Side-chain recognition between a minibinder and a bacterial glutaredoxin domain

The target was a bacterial glutaredoxin domain-containing protein.

Target sequence: MNRPLLSPEKISPSLLESMAAYHRQTIEEVAAAIAAHRIVVVGMAQNPFVKKARHALEKAGADFRYLEYGSYLSMWKPRLAIKMWSGWPTFPQVFVDGVLIGGYAETVAAVADGRIPLRQE

Starting minibinder sequence: SDEFRRMLEAYRELQSNPFLSEEEYERLIERILRIGREFARKHGKDPILQKANRLLDAGDYDKAFILYLRALFKYSGPPPKFEEFLAEFS

A model of the two together, with the target as the first chain:
């Protein structure tokens, strides 16, 4: 079953422009990081599962790019934009070779299964 | 506790409206932190709440908020783990 998305032809043209602009710089920053790094962790400060996911990758010997978007009282709108863009409803959001693998639980599983690229040296 | 419910309601209001004005957002944050300080007055010797007050005074609102929530959670009773509870608000 595909994730339902409202088709652009079902959206007012004036709204499409506003929607495309909603925290666009944040989304472009995340997309650029995903293109530039094999492993990207997108998260926020003080989130315990973000901390755990980073720790799991560090202990495994993986190099990753960490992007942090505020905390519980800040940057709520950029984080909403990230969730709407990726479709993943929480943080962390972990990307491996350009592919969203999920959050903390999925990262731990990927480490255990040898699906995480490790530091070359 | 009443403070716990009121804080959660205020935080949910912040989460539920992506079009809040900057002024509305700031007022919600001020309300959330005020509830925490009110609770700290009732439990003035609790070291978690004392630390939360120091963080609030230093302008570290996010860390203060986390400690106020942790204290309110401690006093409110039934336990899912606080970390799992906190992750639901990301």
């Amino acid at each position: 079953m595909n994730r339902p998305l409202l088709s652009p032809e079902k959206i007012s043209p004036s709204l499409l422009e506003s929607m495309a602009a909603y925290h666009r710089q944040t989304i472009e920053e995340v997309a650029a990081a995903i293109a530039a790094h094999r492993i990207v962790v997108v998260g926020m400060a003080q989130n315990p599962f973000v901390k755990k996911a980073r720790h799991a990758l560090e202990k495994a010997g993986a190099d990753f790019r960490y992007l942090e978007y505020g905390s519980y009282l800040s940057m709520w709108k950029p984080r909403l934009a990230i969730k709407m863009w990726s479709g993943w409803p929480t943080f962390p959001q972990v990307f491996v070779d350009g592919v969203l693998i999920g959050g903390y639980a999925e990262t731990v599983a990927a480490v255990a299964d040898g699906r995480i690229p490790l530091r070359q040296e | 506790s009443d403070e716990f419910r009121r804080m959660l309601e205020a935080y949910r209001e912040l989460q539920s409206n992506p079009f809040l004005s900057e002024e509305e957002y700031e007022r919600l944050i001020e309300r959330i932190l005020r509830i925490g300080r009110e609770f700290a007055r009732k439990h003035g010797k609790d070291p978690i709440l004392q630390k939360a007050n120091r963080l609030l005074d230093a302008g570290d609102y996010d860390k203060a908020f986390i400690l106020y929530l942790r204290a309110l959670f401690k006093y409110s009773g039934p336990p899912p783990k606080f970390e799992e509870f906190l992750a639901e608000f990301s």

All structures and binding effects described here were computed, not measured.

In the first trial, the binder mutations Leu14→Phe/Ile32→Lys gave a poorer predicted binder than the starting design. Leu14 in helix 1 had rested against target Trp76, and Ile32 in helix 2 had grazed target Leu73. The variant could not be placed reliably on the target, so its contacts were unknown. Either a bulkier ring or a charge near a nonpolar patch might have been responsible, and the starting design was kept.

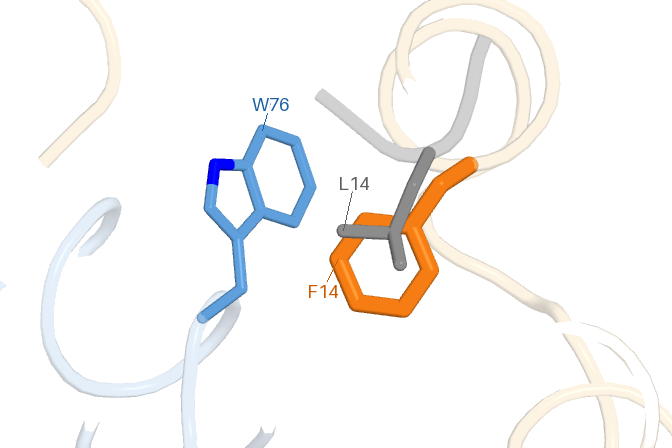
Binder Leu14→Phe beside target Trp76, with the old side chain in gray, the new one in orange and the target in blue. The close-ups each come from a single predicted structure, whose polar contacts are dashed; the text follows the consensus of the predictions, so the two can differ.

Lys63→Tyr, in binder helix 4, left predicted binding essentially unchanged. Lysine and tyrosine alike only brushed target Gln46, which suggested that neither a charge nor a ring had much to engage there. Binder Ala87 gained a backbone hydrogen bond to target Thr90, but the mutation was not retained.

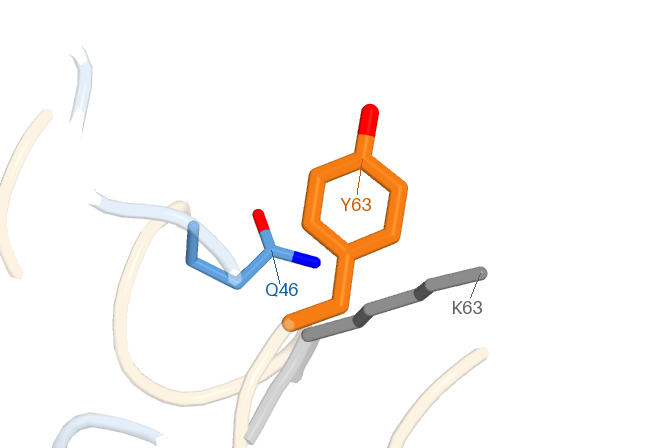
Binder Lys63→Tyr with target Gln46.

The calculation was indifferent to Gln15→Met in binder helix 1. Both side chains lay against target Trp76. They are similar in length, and exchanging a polar amide for a nonpolar thioether apparently added little to the contact with the indole ring.

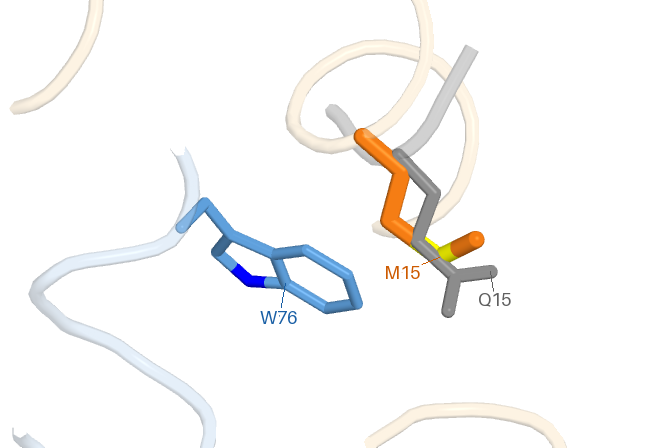
Binder Gln15→Met with target Trp76.

Tyr11→Leu/Leu86→Phe produced a predicted binder comparable to the starting design. In helix 1, Tyr11 had hydrogen-bonded to the backbone of target Tyr72 and lain against that residue and Leu73, whereas leucine, which has no hydroxyl, scarcely reached them. In helix 5, Phe86 preserved the contacts with target Pro48 and Tyr72. Shifts elsewhere, including a new hydrogen bond from binder Asp62 to target Ser74, may have offset the loss.

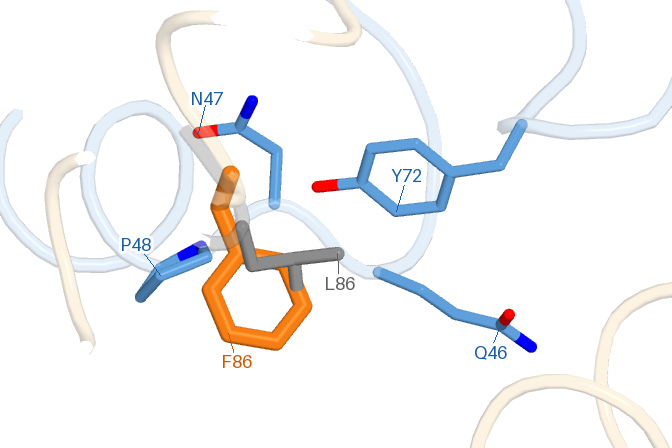
Binder Leu86→Phe among target Gln46, Asn47, Pro48 and Tyr72.

With Leu14→Ile, the modelled interface neither improved nor deteriorated. Isoleucine met target Trp76 as leucine had, so this binder position seemed to accept either branching pattern in an aliphatic side chain of the same size.

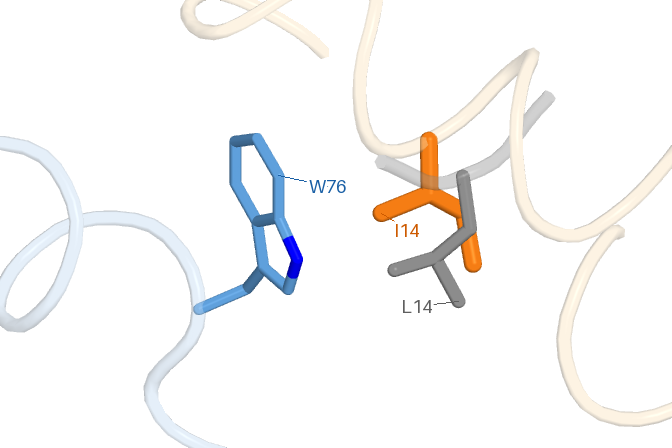
Binder Leu14→Ile with target Trp76.

Predicted binding was also little changed by Gln15→Gly/Tyr25→Gly. The binder gave up most of the contact between position 15 and target Trp76, along with the hydrogen bond from Tyr25 in helix 2 to the backbone of target Leu73. Glycine has no side chain to replace either interaction, so neither appeared essential. The starting design remained the best design so far.

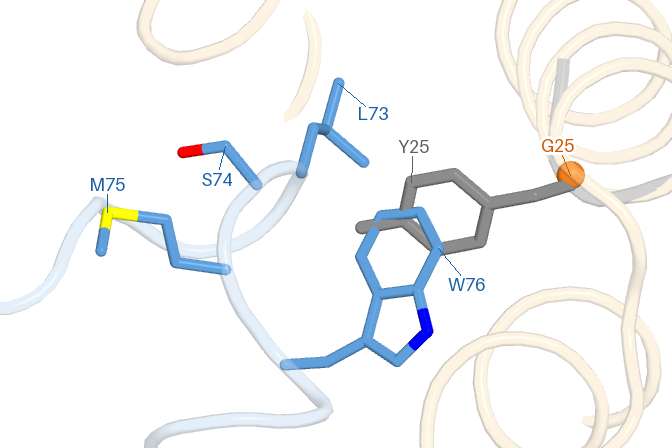
Binder Tyr25→Gly near target Leu73, Ser74, Met75 and Trp76.

Phe39→His/Ala58→Lys was neither favored nor disfavored by the calculation and was set aside. These positions, in binder helices 2 and 3, made no persistent contact with the target before or after mutation, which probably explained why added polarity mattered so little.

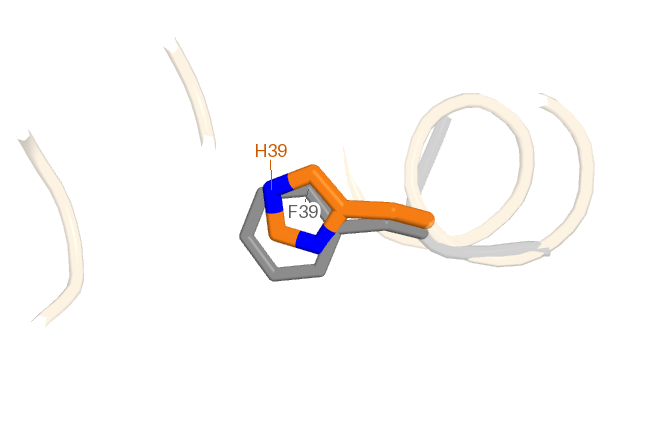
Binder Phe39→His, with no target residue close enough to be drawn.

With Ile66→Val/Phe89→Leu, the modelled interface improved. Both binder side chains became smaller while keeping their partners: Val66 in helix 4 met target Gln46 and Tyr72, and Leu89 in helix 5 met the same tyrosine. Nearby, binder Asp62 gained a hydrogen bond to target Ser74 and a backbone hydrogen bond to target Gln46, although binder Ser90 lost its backbone bond to target Arg79. Less bulk around the target tyrosine may have let helix 4 settle more favorably, but the effects of the two mutations could not be separated. Both were carried forward.

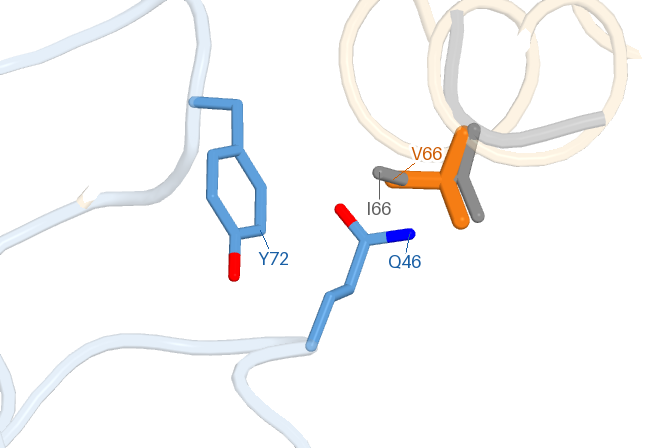
Binder Ile66→Val with target Gln46 and Tyr72.

Asp62→Thr reduced predicted binding relative to the best design so far. From binder helix 4, the aspartate had hydrogen-bonded to target Ser74 and to the backbone of target Tyr72 and Leu73, while fitting against Ser71 and Leu73 in the same loop. Threonine only skimmed that loop and lost the backbone bond to target Gln46, and binder Tyr11 and Leu33 also lost their packing with target Leu73. The short, branched side chain seemed to supply neither the hydrogen bonds of a carboxylate nor enough packing to replace them. Aspartate was kept.

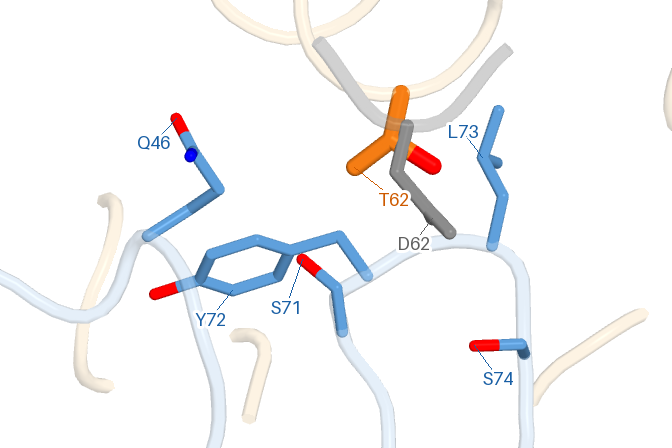
Binder Asp62→Thr among target Gln46, Ser71, Tyr72, Leu73 and Ser74.

Ala87→Gln, in binder helix 5, gave a better predicted binder. Alanine had simply rested against target Phe49. Glutamine preserved that contact and added hydrogen bonds to target Asn47, Thr90 and the backbone of Phe91, while binder Glu83 also came against the Phe49 ring. An amide can both donate and accept hydrogen bonds, and the longer side chain probably delivered it to polar groups that a methyl could not engage. Gln87 joined the best design so far.

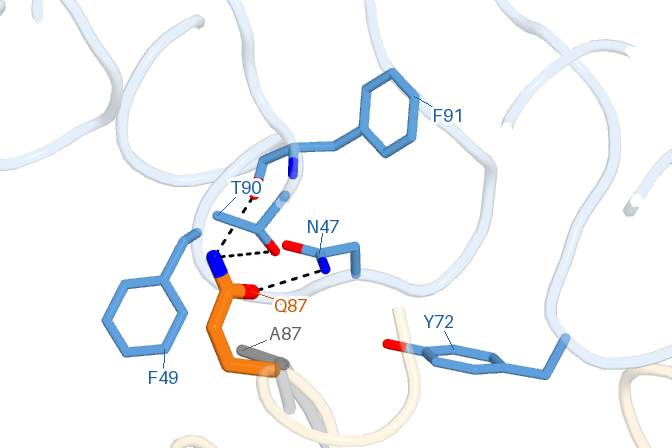
Binder Ala87→Gln among target Asn47, Phe49, Tyr72, Thr90 and Phe91.

After Tyr25→Ala/Lys63→Ala, predicted binding stayed about the same, and the pair was not adopted. Binder Ala25 still touched target Trp76 but could not hydrogen-bond to the backbone of target Leu73, and binder position 63 remained at the fringe of target Gln46. As in the glycine variant, the tyrosine hydroxyl appeared dispensable.

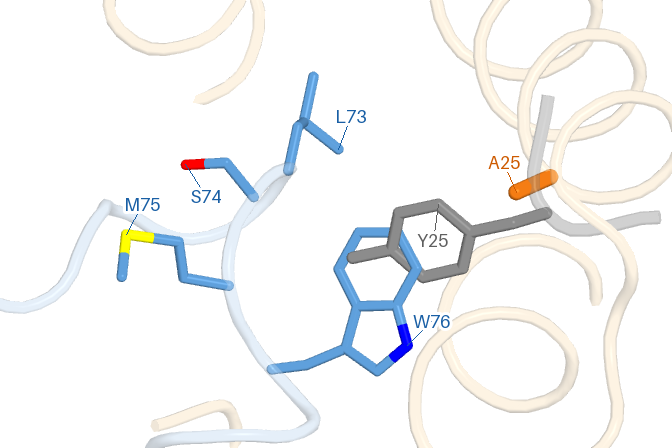
Binder Tyr25→Ala near target Leu73, Ser74, Met75 and Trp76.

Leu20→His made no appreciable difference to predicted binding. This binder loop residue bonded to target Lys77 through its backbone, which histidine could do equally well. Binder Tyr11 and Gln15 lost contact with target Trp76 at no evident cost.

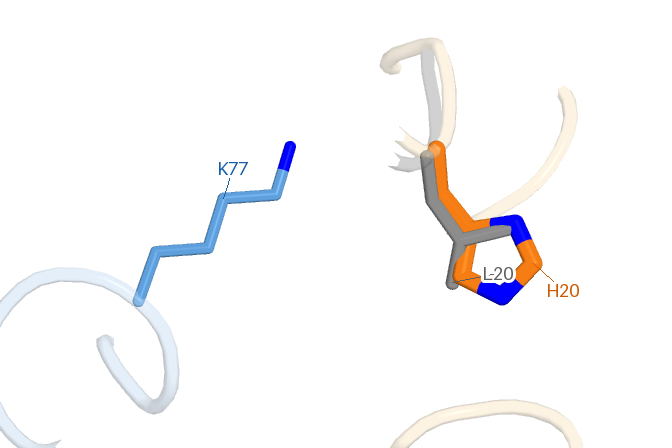
Binder Leu20→His with target Lys77.

In the same binder loop, Pro18→Ala/Phe19→Tyr was neutral in the calculation. Pro18 had lain against target Leu80, and Phe19 had made glancing contact with target Lys77. Both replacements instead met target Tyr22, with Ala18 also forming a backbone hydrogen bond to it. The loop seemed to have traded one set of contacts for another of similar worth, and its original sequence was retained.

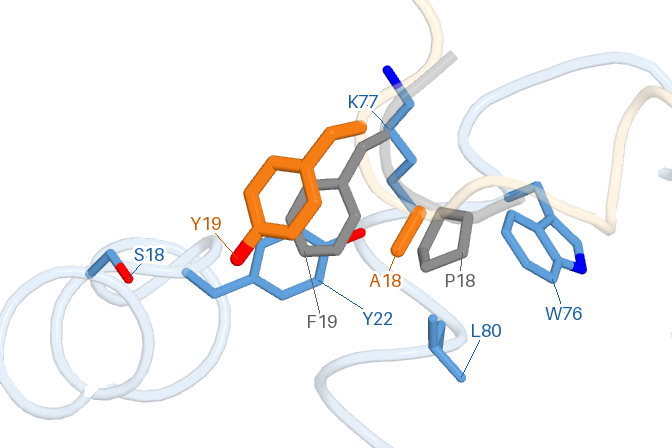
Binder Pro18→Ala/Phe19→Tyr with target Ser18, Tyr22, Trp76, Lys77 and Leu80.

Tried alone, Lys63→Ala left predicted binding where it had been. Contact with target Gln46 was marginal with either side chain, while binder Ser90 exchanged a hydrogen bond to target Asn47 for one to target Thr90. Together with the earlier tyrosine variant, this suggested that the lysine contributed little, though it stayed in the design.

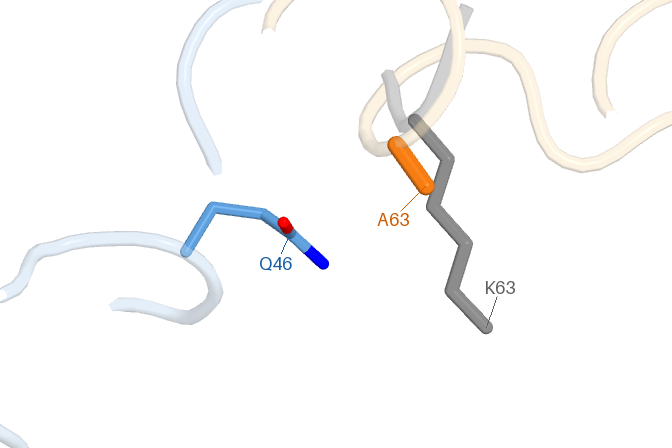
Binder Lys63→Ala with target Gln46.

Pro80→Met/Glu84→Asp was strongly favored by the calculation. The contacts did not explain the gain: binder loop position 80 had no lasting target contact in either form, position 84 in helix 5 only grazed target Phe49, and binder Leu86 lost a backbone hydrogen bond to target Tyr72. Replacing a rigid proline or shortening the acidic side chain might have altered how helix 5 was presented, but this remained conjecture. The pair was carried forward in the best design so far.

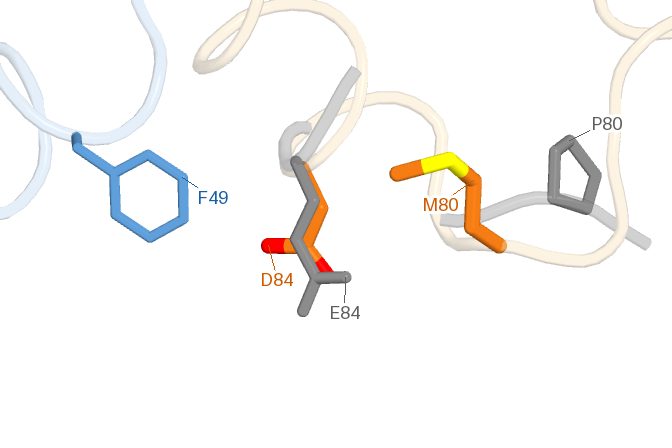
Binder Pro80→Met/Glu84→Asp with target Phe49.

With Ile32→Trp/Glu83→Trp, the modelled interface deteriorated sharply. Binder Trp32 made fuller contact with target Leu73 than isoleucine had. In helix 5, however, Trp83 kept only the contact with target Pro48, giving up the packing against target Phe49 and the salt bridge to target Lys52. Loss of that charge pair was a plausible cause, as was the difficulty of accommodating a large indole at either site. Neither mutation was tested alone, and both were discarded.

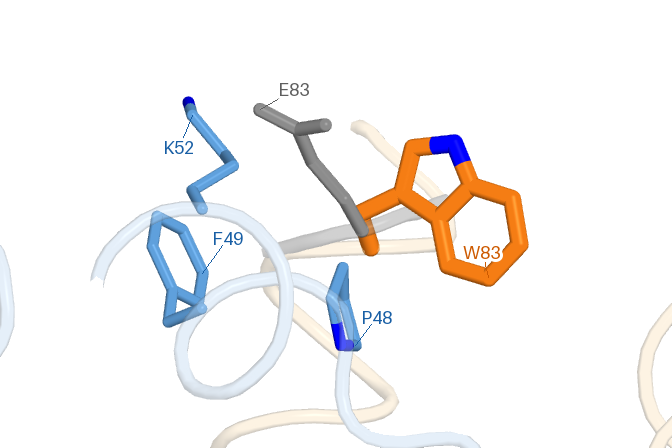
Binder Glu83→Trp with target Pro48, Phe49 and Lys52.

Tyr61→Ile/Asp62→Leu, in helix 4, yielded a predicted binder on a par with the best design so far. Binder position 61 remained at the edge of target Leu73. Leu62 lost the hydrogen bonds of the aspartate but fitted against target Gln46, Ser71 and Leu73, and binder Ile29 gained contact with that target leucine. In contrast to the threonine variant, nonpolar packing may have compensated for the missing bonds, although a contribution from Ile61 could not be excluded. The pair was not adopted.

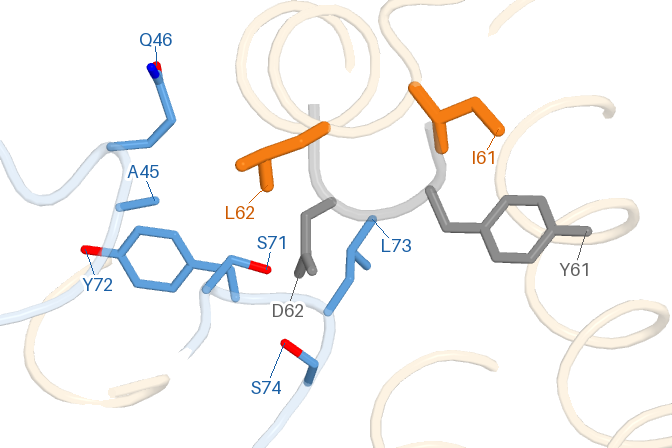
Binder Tyr61→Ile/Asp62→Leu among target Ala45, Gln46, Ser71, Tyr72, Leu73 and Ser74.

Predicted binding was essentially unaffected by Lys42→Arg. The mutation conserved a positive charge at a site in binder helix 2 where neither residue consistently reached the target, and lysine was retained.

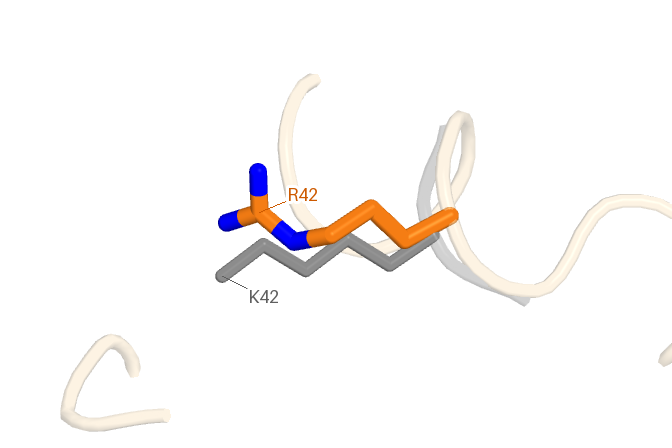
Binder Lys42→Arg, with no target residue close enough to be drawn.

Asp62→Ser/Gln87→Asn was disfavored by the calculation. Binder Ser62 hydrogen-bonded to target Ser71 but reproduced neither the wider bonding nor the packing of the aspartate. Binder Asn87, a methylene shorter than glutamine, kept its contacts with target Asn47 and Phe49 but no longer bonded to target Thr90 or the Phe91 backbone. Both side chains appeared too short to span their sites, although the share of each in the loss was unknown.

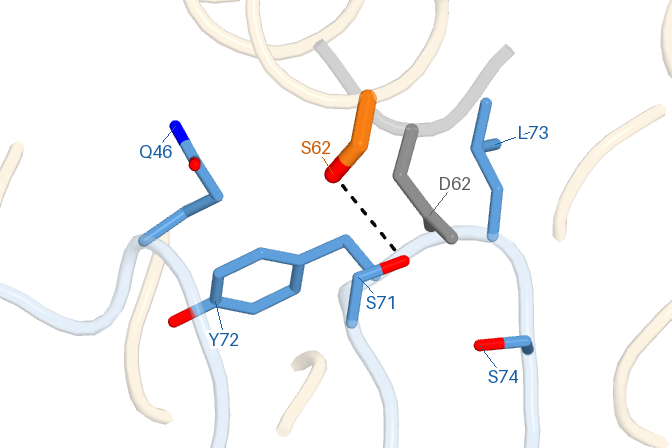
Binder Asp62→Ser among target Gln46, Ser71, Tyr72, Leu73 and Ser74.

The best design overall carried Ile66→Val/Pro80→Met/Glu84→Asp/Ala87→Gln/Phe89→Leu. It was a far better predicted binder than the starting design, and its interface was modelled with confidence.

Final minibinder sequence: SDEFRRMLEAYRELQSNPFLSEEEYERLIERILRIGREFARKHGKDPILQKANRLLDAGDYDKAFVLYLRALFKYSGPPMKFEDFLQELS

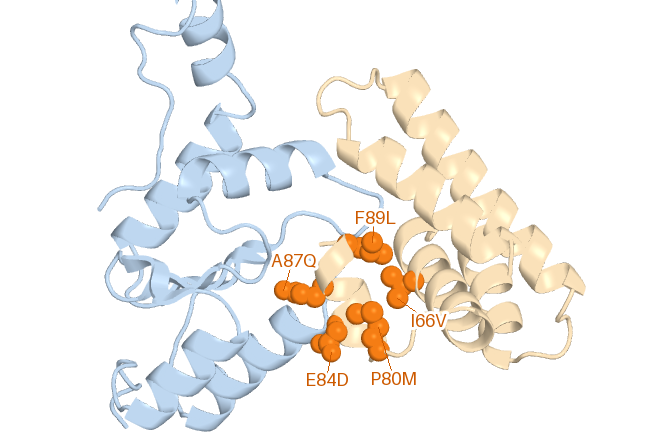
The whole final complex, with the target in pale blue, the binder in pale orange and the side chains that differ from the start as orange spheres.

Taken together, the predictions favored a binder that surrounded target Tyr72 and Leu73 with largely nonpolar side chains, supplied here by Tyr11, Leu33, Phe65, Val66, Leu86 and Leu89. The smaller Val66 and Leu89 were preferred as a pair. Binder position 62 was best filled by a residue that engaged this target loop fully: aspartate did so with hydrogen bonds and packing, and leucine, alongside Ile61, fared comparably with packing alone. In helix 5, the calculation favored Gln87, an amide long enough to reach target Asn47, Thr90 and Phe91, and the best design kept Glu83 opposite target Lys52. Binder Met80 and Asp84 together brought a large predicted gain that the contacts left unexplained.

The predictions were more permissive near target Trp76 and Lys77, where binder position 14 accepted leucine or isoleucine and positions 15, 18, 19, 20 and 25 tolerated the replacements tried. They argued against threonine at binder position 62, against shortening positions 62 and 87 together, and against combining Phe14 with Lys32 or, above all, Trp32 with Trp83.